Target, a tetratricopeptide repeat protein from Streptomyces: MADLHADLGNHHQAIKRGTRSAGLRRAIGDTDGEACALATVARGCQGTGDHHIALTHARRAVELGRTSIGSHDETLASPLTILATALHHLGHANEALACVREAAQIYTDKGLDSDANALHQQIRTATVPPNSTLPTPR

Starting minibinder, 75 residues: SLFSSQSRLVGLAEKLHAAVEDNPELERALDQLEKDLAKVQNVADFKATAATFLSFGTEKFPDKVDFTEYMPLAQ

Folding the sequences together gives this model.
């Protein structure tokens, strides 16, 4: 019980700090920094169970990353996996799988084989309804 | 460049976010500094804003944040 409350507090702090950072990065025109901050916010929302909010921020982070750096930069892999997790929890299994495949392809193209193999394992086992089999944090 | 320096100062602001730890008085002070940073349009305003960030940070969080890499921003 105490550990769960501390974990929720950490996620709330990540959301609060990430939101402030995203605003600052946006104000100075730092699109890469804004995308990273939004991904941090989305990860915090996943930790609190707010999967709709996580989806919104992760999708925005991916869009910003594509327009500022390009579609194949390894910094897109993290927000893509966050987006996939949110989509899975919300019942959008095919879209979630597409996001994981894209992230795995980025890792493969960059020679990050260990990370790519982990995502390929997820792809291979992703045949079950959403909310039942993809990462179930404790 | 000014953009590069602004990005580094936002990095300091992000470290100070963590250091305020939900203290409302310190959060309000940091909010005002961040508003000032968002309005900077020239080097003179940037250096003044950076100096204010460093003064606030070193006064309030001397043992929580290493300010060494940020000192040149105000110079």
């Amino acid at each position: 019980m105490a550990d769960l409350h501390a974990d929720l507090g950490n996620h709330h702090q990540a959301i609060k700090r990430g939101t402030r950072s995203a605003g600052l990065r946006r104000a100075i025109g730092d699109t890469d920094g804004e995308a990273c901050a939004l991904a941090t916010v989305a990860r915090g929302c996943q930790g609190t169970g707010d999967h709709h909010i996580a989806l919104t921020h992760a999708r925005r982070a991916v869009e910003l990353g594509r327009t500022s750096i390009g579609s194949h930069d390894e910094t897109l892999a993290s927000p893509l996996t966050i987006l996939a997790t949110a989509l899975h929890h919300l019942g959008h299994a095919n879209e979630a799988l597409a996001c994981v495949r894209e992230a795995a392809q980025i890792y493969t193209d960059k020679g990050l084989d260990s990370d790519a193999n982990a995502l390929h394992q997820q792809i291979r086992t992703a045949t079950v309804p959403p909310n039942s089999t993809l990462p179930t944090p404790r | 460049s000014l953009f590069s320096s602004q990005s580094r100062l936002v990095g300091l602001a992000e470290k100070l976010h963590a250091a305020v730890e939900d203290n409302p008085e310190l959060e309000r002070a940091l909010d005002q500094l961040e508003k000032d940073l968002a309005k900077v349009q020239n080097v003179a305003d940037f250096k003044a804003t950076a100096a204010t960030f460093l003064s606030f940070g070193t006064e309030k969080f001397p043992d929580k944040v290493d300010f060494t890499e940020y000192m040149p921003l105000a110079q």

The site is a mostly helical stretch of the target, where K16, R17, R20 and R25 supply positive charge and L24 and I28 offer a hydrophobic patch. The binder meets it with its first two helices and the loop between them. All structures and outcomes here are computed, with no affinity measurements behind them.

Each variant is compared with the parent sequence, meaning the best design up to that point. Substitutions are always in the binder.

## L30->I

Q: Is L30->I predicted to be beneficial, detrimental or neutral?

A: Strongly detrimental. L30, in helix 2, grazes target R20, while isoleucine makes no stable contact. Binder S7 gains a hydrogen bond to target D30, but binder V10 loses target I28 and binder D22 loses target Q13 and K16. Branching close to the backbone may disturb how the helices sit together.

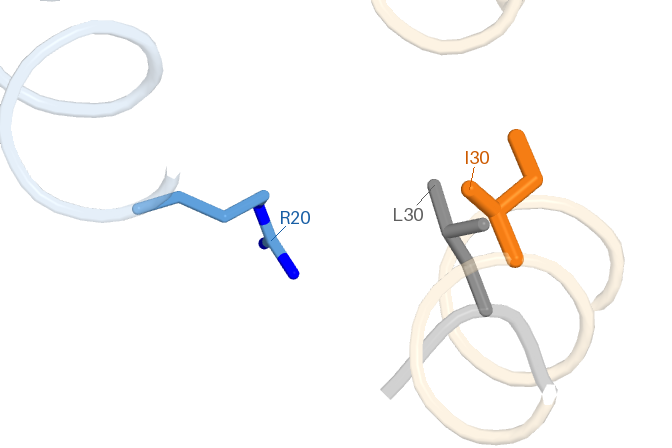
L30->I beside target R20, with the old side chain in gray, the new one in orange and the target in blue. Only one of the repeated predictions is pictured each time, with dashes for its possible hydrogen bonds; only those that persist from model to model count as bonds in the text.

## E14->K

Q: Does E14->K improve or worsen predicted binding?

A: It worsens it greatly. E14, in helix 1, packs against and hydrogen-bonds to target S21 and forms a salt bridge with target R25. With lysine, the binder has no reliable placement. The likely cause is that an attraction to arginine becomes a repulsion.

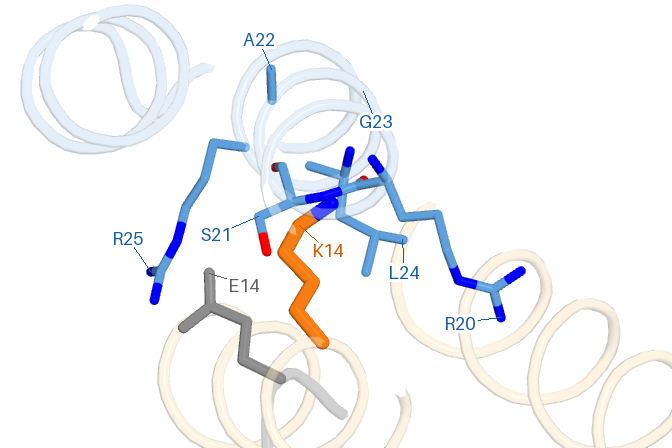
E14->K laid onto the parent's pose, with target residues R20 through R25.

## E27->Q

Q: Quick check on E27->Q: predicted gain, loss or wash?

A: A loss. E27, in helix 2, forms a salt bridge with target K16, whereas glutamine only brushes target K16 and R20. Binder H17 picks up packing against target K16, and binder D22 loses its hydrogen bond to target Q13. Glutamine is about the same size as glutamate, which points to the missing charge.

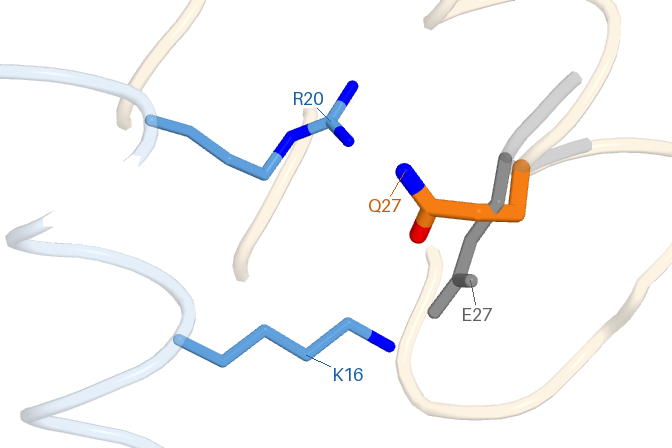
E27->Q with target K16 and R20.

## V10->N

Q: Is the V10->N variant expected to lose affinity?

A: Yes, a great deal. V10, in helix 1, nestles against target L24, R25 and I28, and the asparagine variant finds no convincing pose. A polar amide there probably gives up water without finding hydrogen-bond partners in return.

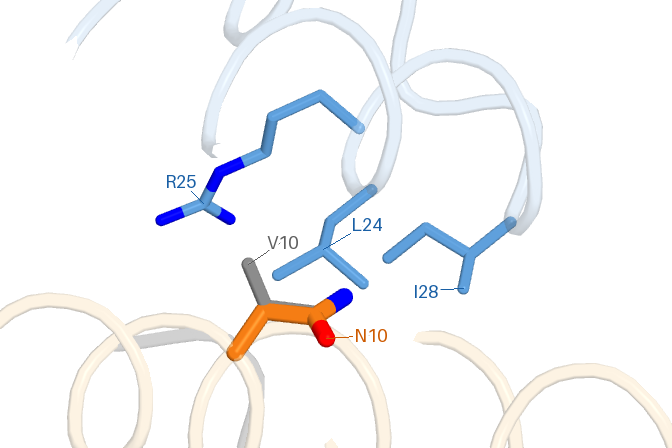
V10->N laid onto the parent's pose, with target L24, R25 and I28.

## A13->G

Q: Which predicted label fits A13->G: beneficial, detrimental or neutral?

A: Detrimental, by a wide margin. A13, in helix 1, lightly touches target L24, and glycine loses that contact. Binder V10 comes away from target I28, and binder D22 from target Q13 and K16. New links from binder S7 to target D30 and binder E27 to target R20 do not compensate. Glycine may leave a gap and loosen the helix.

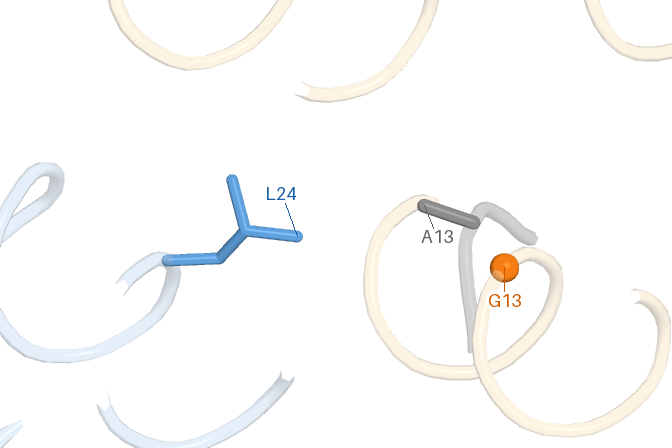
A13->G with target L24.

## A18->E

Q: Is A18->E modelled to improve or worsen binding?

A: Neither; it looks neutral. A18, in helix 1, just reaches target R17. Glutamate packs against that arginine but forms no salt bridge, so a nearby opposite charge is apparently not enough. The parent sequence keeps alanine.

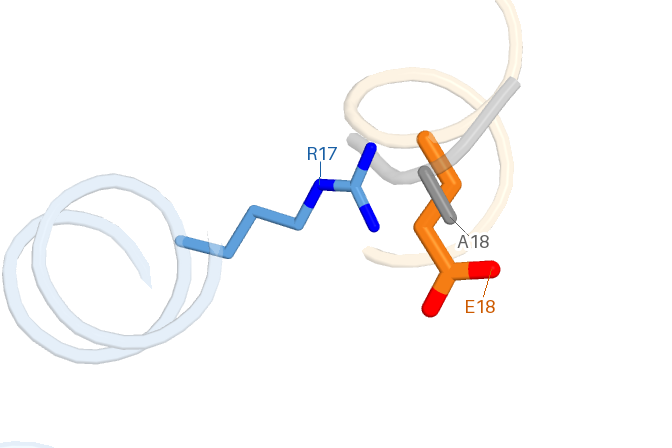
A18->E with target R17.

## A13->L

Q: Gain, loss or wash in the prediction for A13->L?

A: A large loss. Leucine turns alanine's light touch on target L24 into real packing, yet binder D22 loses its links to target Q13 and K16. With glycine also faring badly, the position seems to suit alanine's size, and leucine may push the partners out of alignment.

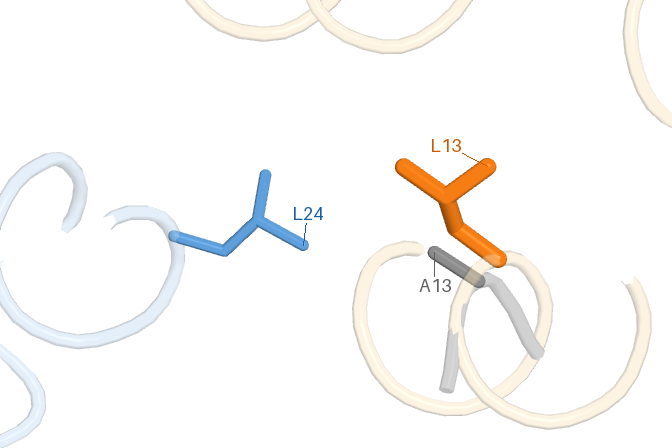
A13->L with target L24.

## Q6->W

Q: Does the Q6->W variant lose predicted affinity?

A: Yes, and heavily. Q6, in helix 1, rests against target I28. Tryptophan could in principle suit a hydrophobic neighbor, but the variant has no dependable pose. Its rigid rings may be too bulky for the space.

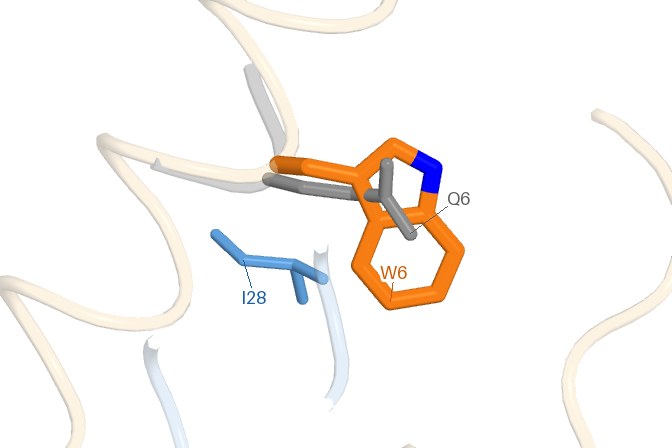
Q6->W with target I28.

## E27->Y

Q: Choose a predicted label for E27->Y: beneficial, detrimental or neutral?

A: Detrimental. Tyrosine trades the salt bridge with target K16 for packing and a hydrogen bond with target R20, and binder D22 loses its bond to target Q13. As with glutamine, an uncharged residue seems a poor match for these basic neighbors, even when it makes contacts of its own.

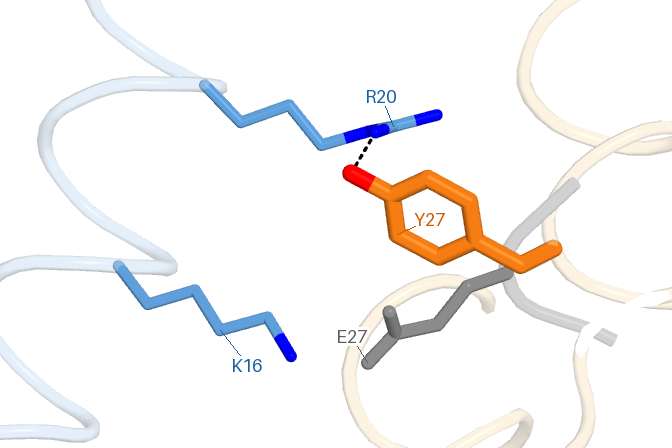
E27->Y with target K16 and R20.

## V10->Q

Q: Should V10->Q improve or worsen binding, going by the prediction?

A: Worsen it, sharply. Valine's packing against target L24, R25 and I28 gives way to an uncertain pose. Glutamine reaches farther than asparagine and meets the same fate, suggesting that this spot disfavors polar amides.

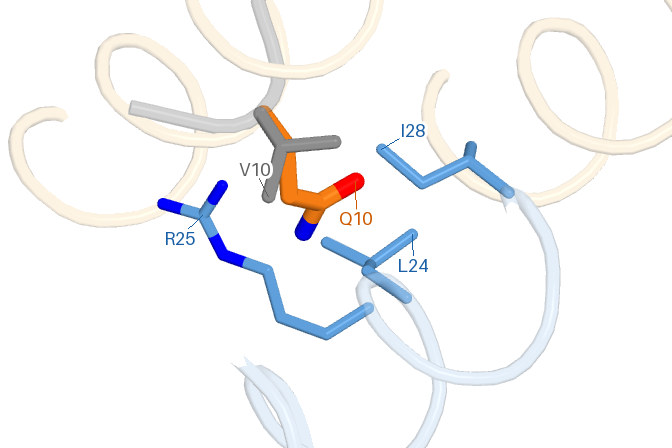
V10->Q laid onto the parent's pose, with target L24, R25 and I28.

## T68->S

Q: Quick check on T68->S: computed gain, loss or wash?

A: A gain. Neither threonine nor serine at this helix 4 position makes lasting contact with the target. Elsewhere, salt bridges form from binder E21 to target R17 and from binder E27 to target R20. Binder H17 loses its hydrogen bond to target R20, and binder D22 lets go of target Q13 and K16.

The effect is presumably indirect, and this mixed exchange does not clearly explain it. It does show that losing the D22 contacts need not be costly. S68 joins the parent sequence.

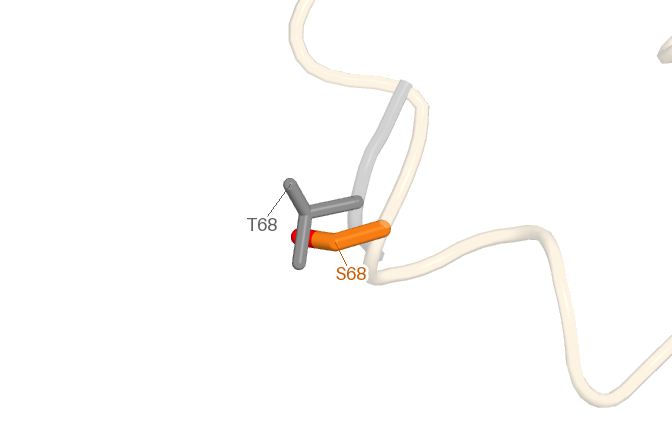
T68->S, with no target residue close enough to draw.

## L26->F

Q: Is the L26->F variant predicted to lose affinity?

A: No, it is predicted to gain. This helix 2 position has no persistent target contact before or after. However, binder H17 now packs against target K16, binder D22 regains its salt bridge to that lysine, and binder E27 adds a backbone hydrogen bond with target R20. The bridge from binder E21 to target R17 disappears.

The larger ring may adjust the binder's own packing and so reposition its neighbors. The parent sequence now carries F26 and S68.

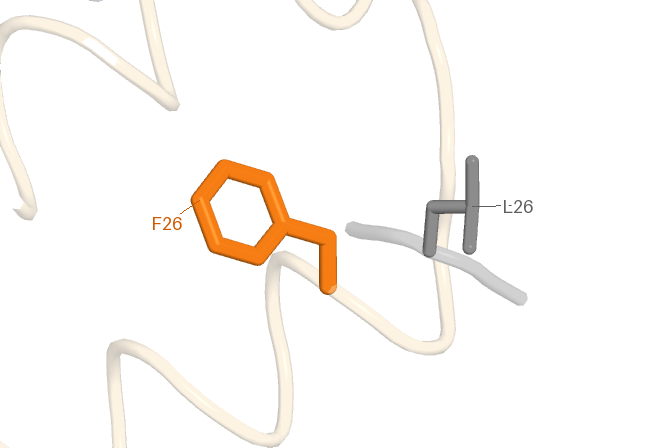
L26->F, with no target residue near enough to show.

## F3->G

Q: Does the prediction make F3->G beneficial, detrimental or neutral?

A: Neutral. F3, near the start of helix 1, lies against target I28 and D30, and glycine gives up both contacts. Packing at this edge of the interface apparently contributes little. F3 is retained.

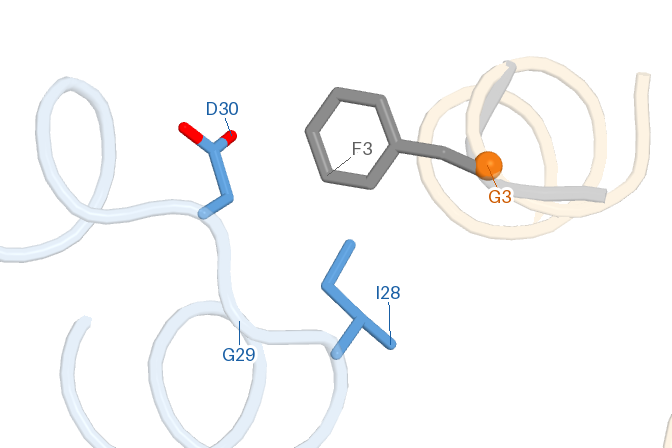
F3->G with target I28, G29 and D30.

## G57->A

Q: Does G57->A improve or worsen modelled binding?

A: Neither. This helix 3 position makes no sustained target contact as glycine or alanine. Alanine generally favors helices, but no benefit shows here, and G57 stays.

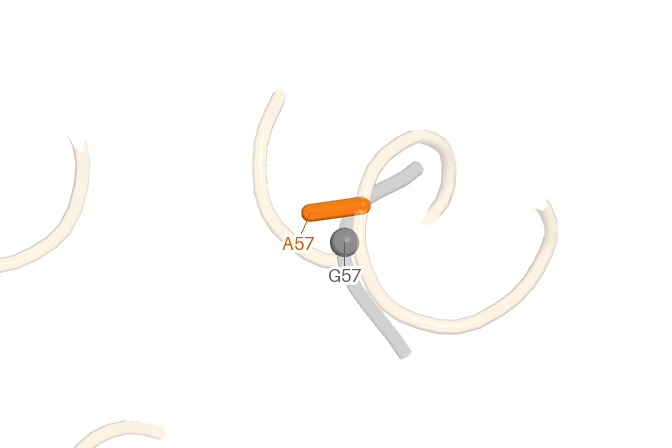
G57->A, with no target residue within drawing range.

## L37->F

Q: For L37->F, is the prediction a gain, loss or wash?

A: A wash. L37, in helix 2, packs against target I28, and phenylalanine extends that to target L24 and A27. Either hydrophobic side chain seems adequate, with no advantage from the wider contact. The parent sequence keeps leucine.

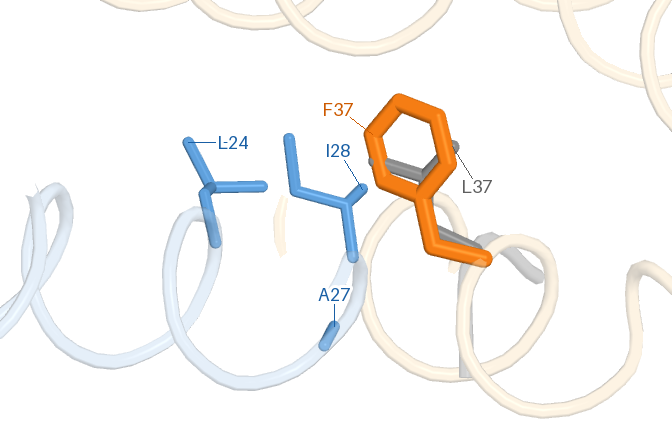
L37->F with target L24, A27 and I28.

## E34->F

Q: Does the E34->F variant lose computed affinity?

A: No, it is predicted to hold about steady. E34, in helix 2, forms a salt bridge with target R20 and packs against target G23 and L24. Phenylalanine lies against target G23 and A27 instead. The new packing may offset the lost bridge, or the other acids around R20 may suffice. E34 remains.

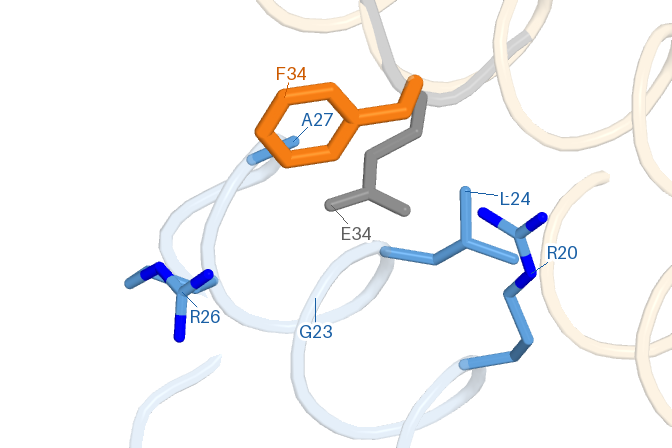
E34->F with target R20, G23, L24, R26 and A27.

## E27->D

Q: Is the predicted label for E27->D beneficial, detrimental or neutral?

A: Neutral. In this parent sequence, E27 forms salt bridges with target K16 and R20, plus a backbone hydrogen bond with R20. The shorter aspartate only skims both, yet keeps the charge that glutamine and tyrosine removed. Charge may therefore matter more than exact geometry, although those variants had an earlier parent. E27 is kept.

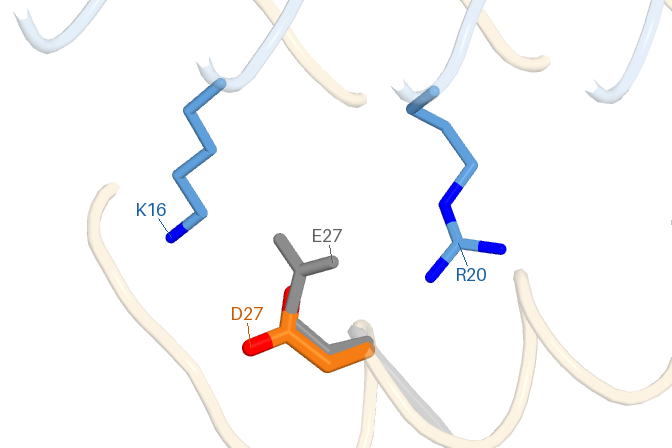
E27->D with target K16 and R20.

## The resulting design

The best design carries T68->S + L26->F: SLFSSQSRLVGLAEKLHAAVEDNPEFERALDQLEKDLAKVQNVADFKATAATFLSFGTEKFPDKVDFSEYMPLAQ

It is predicted to bind far better than the starting design, with a confidently modelled interface, although neither substitution makes steady contact with the target.

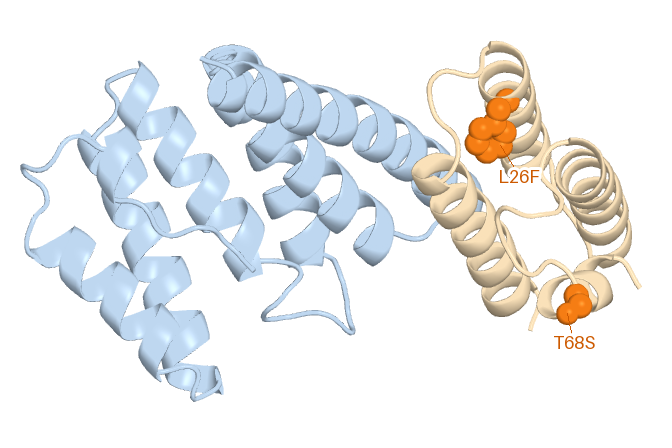
The final complex, with the target in pale blue, the binder in pale orange and the side chains that differ from the start as orange spheres.

## What this target wants

The predictions favor a hydrophobic contact flanked by acids. Binder position 10 wants a nonpolar side chain such as valine against target L24, R25 and I28, with a small alanine at position 13 beside it. Position 14 favors glutamate facing target S21 and R25, and position 27 favors either acid near target K16 and R20. Binder D22, D31 and L33 also contact the site but were never varied.

Leucine is preferred to isoleucine at binder position 30, while positions 3, 18, 34 and 37 tolerate the substitutions tried. Away from direct contact, F26 and S68 are favored.

The predictions argue against polar amides at position 10, lysine at 14, loss of charge at 27, glycine or leucine at 13, and tryptophan at 6. Extra contact alone is no guarantee of better predicted binding.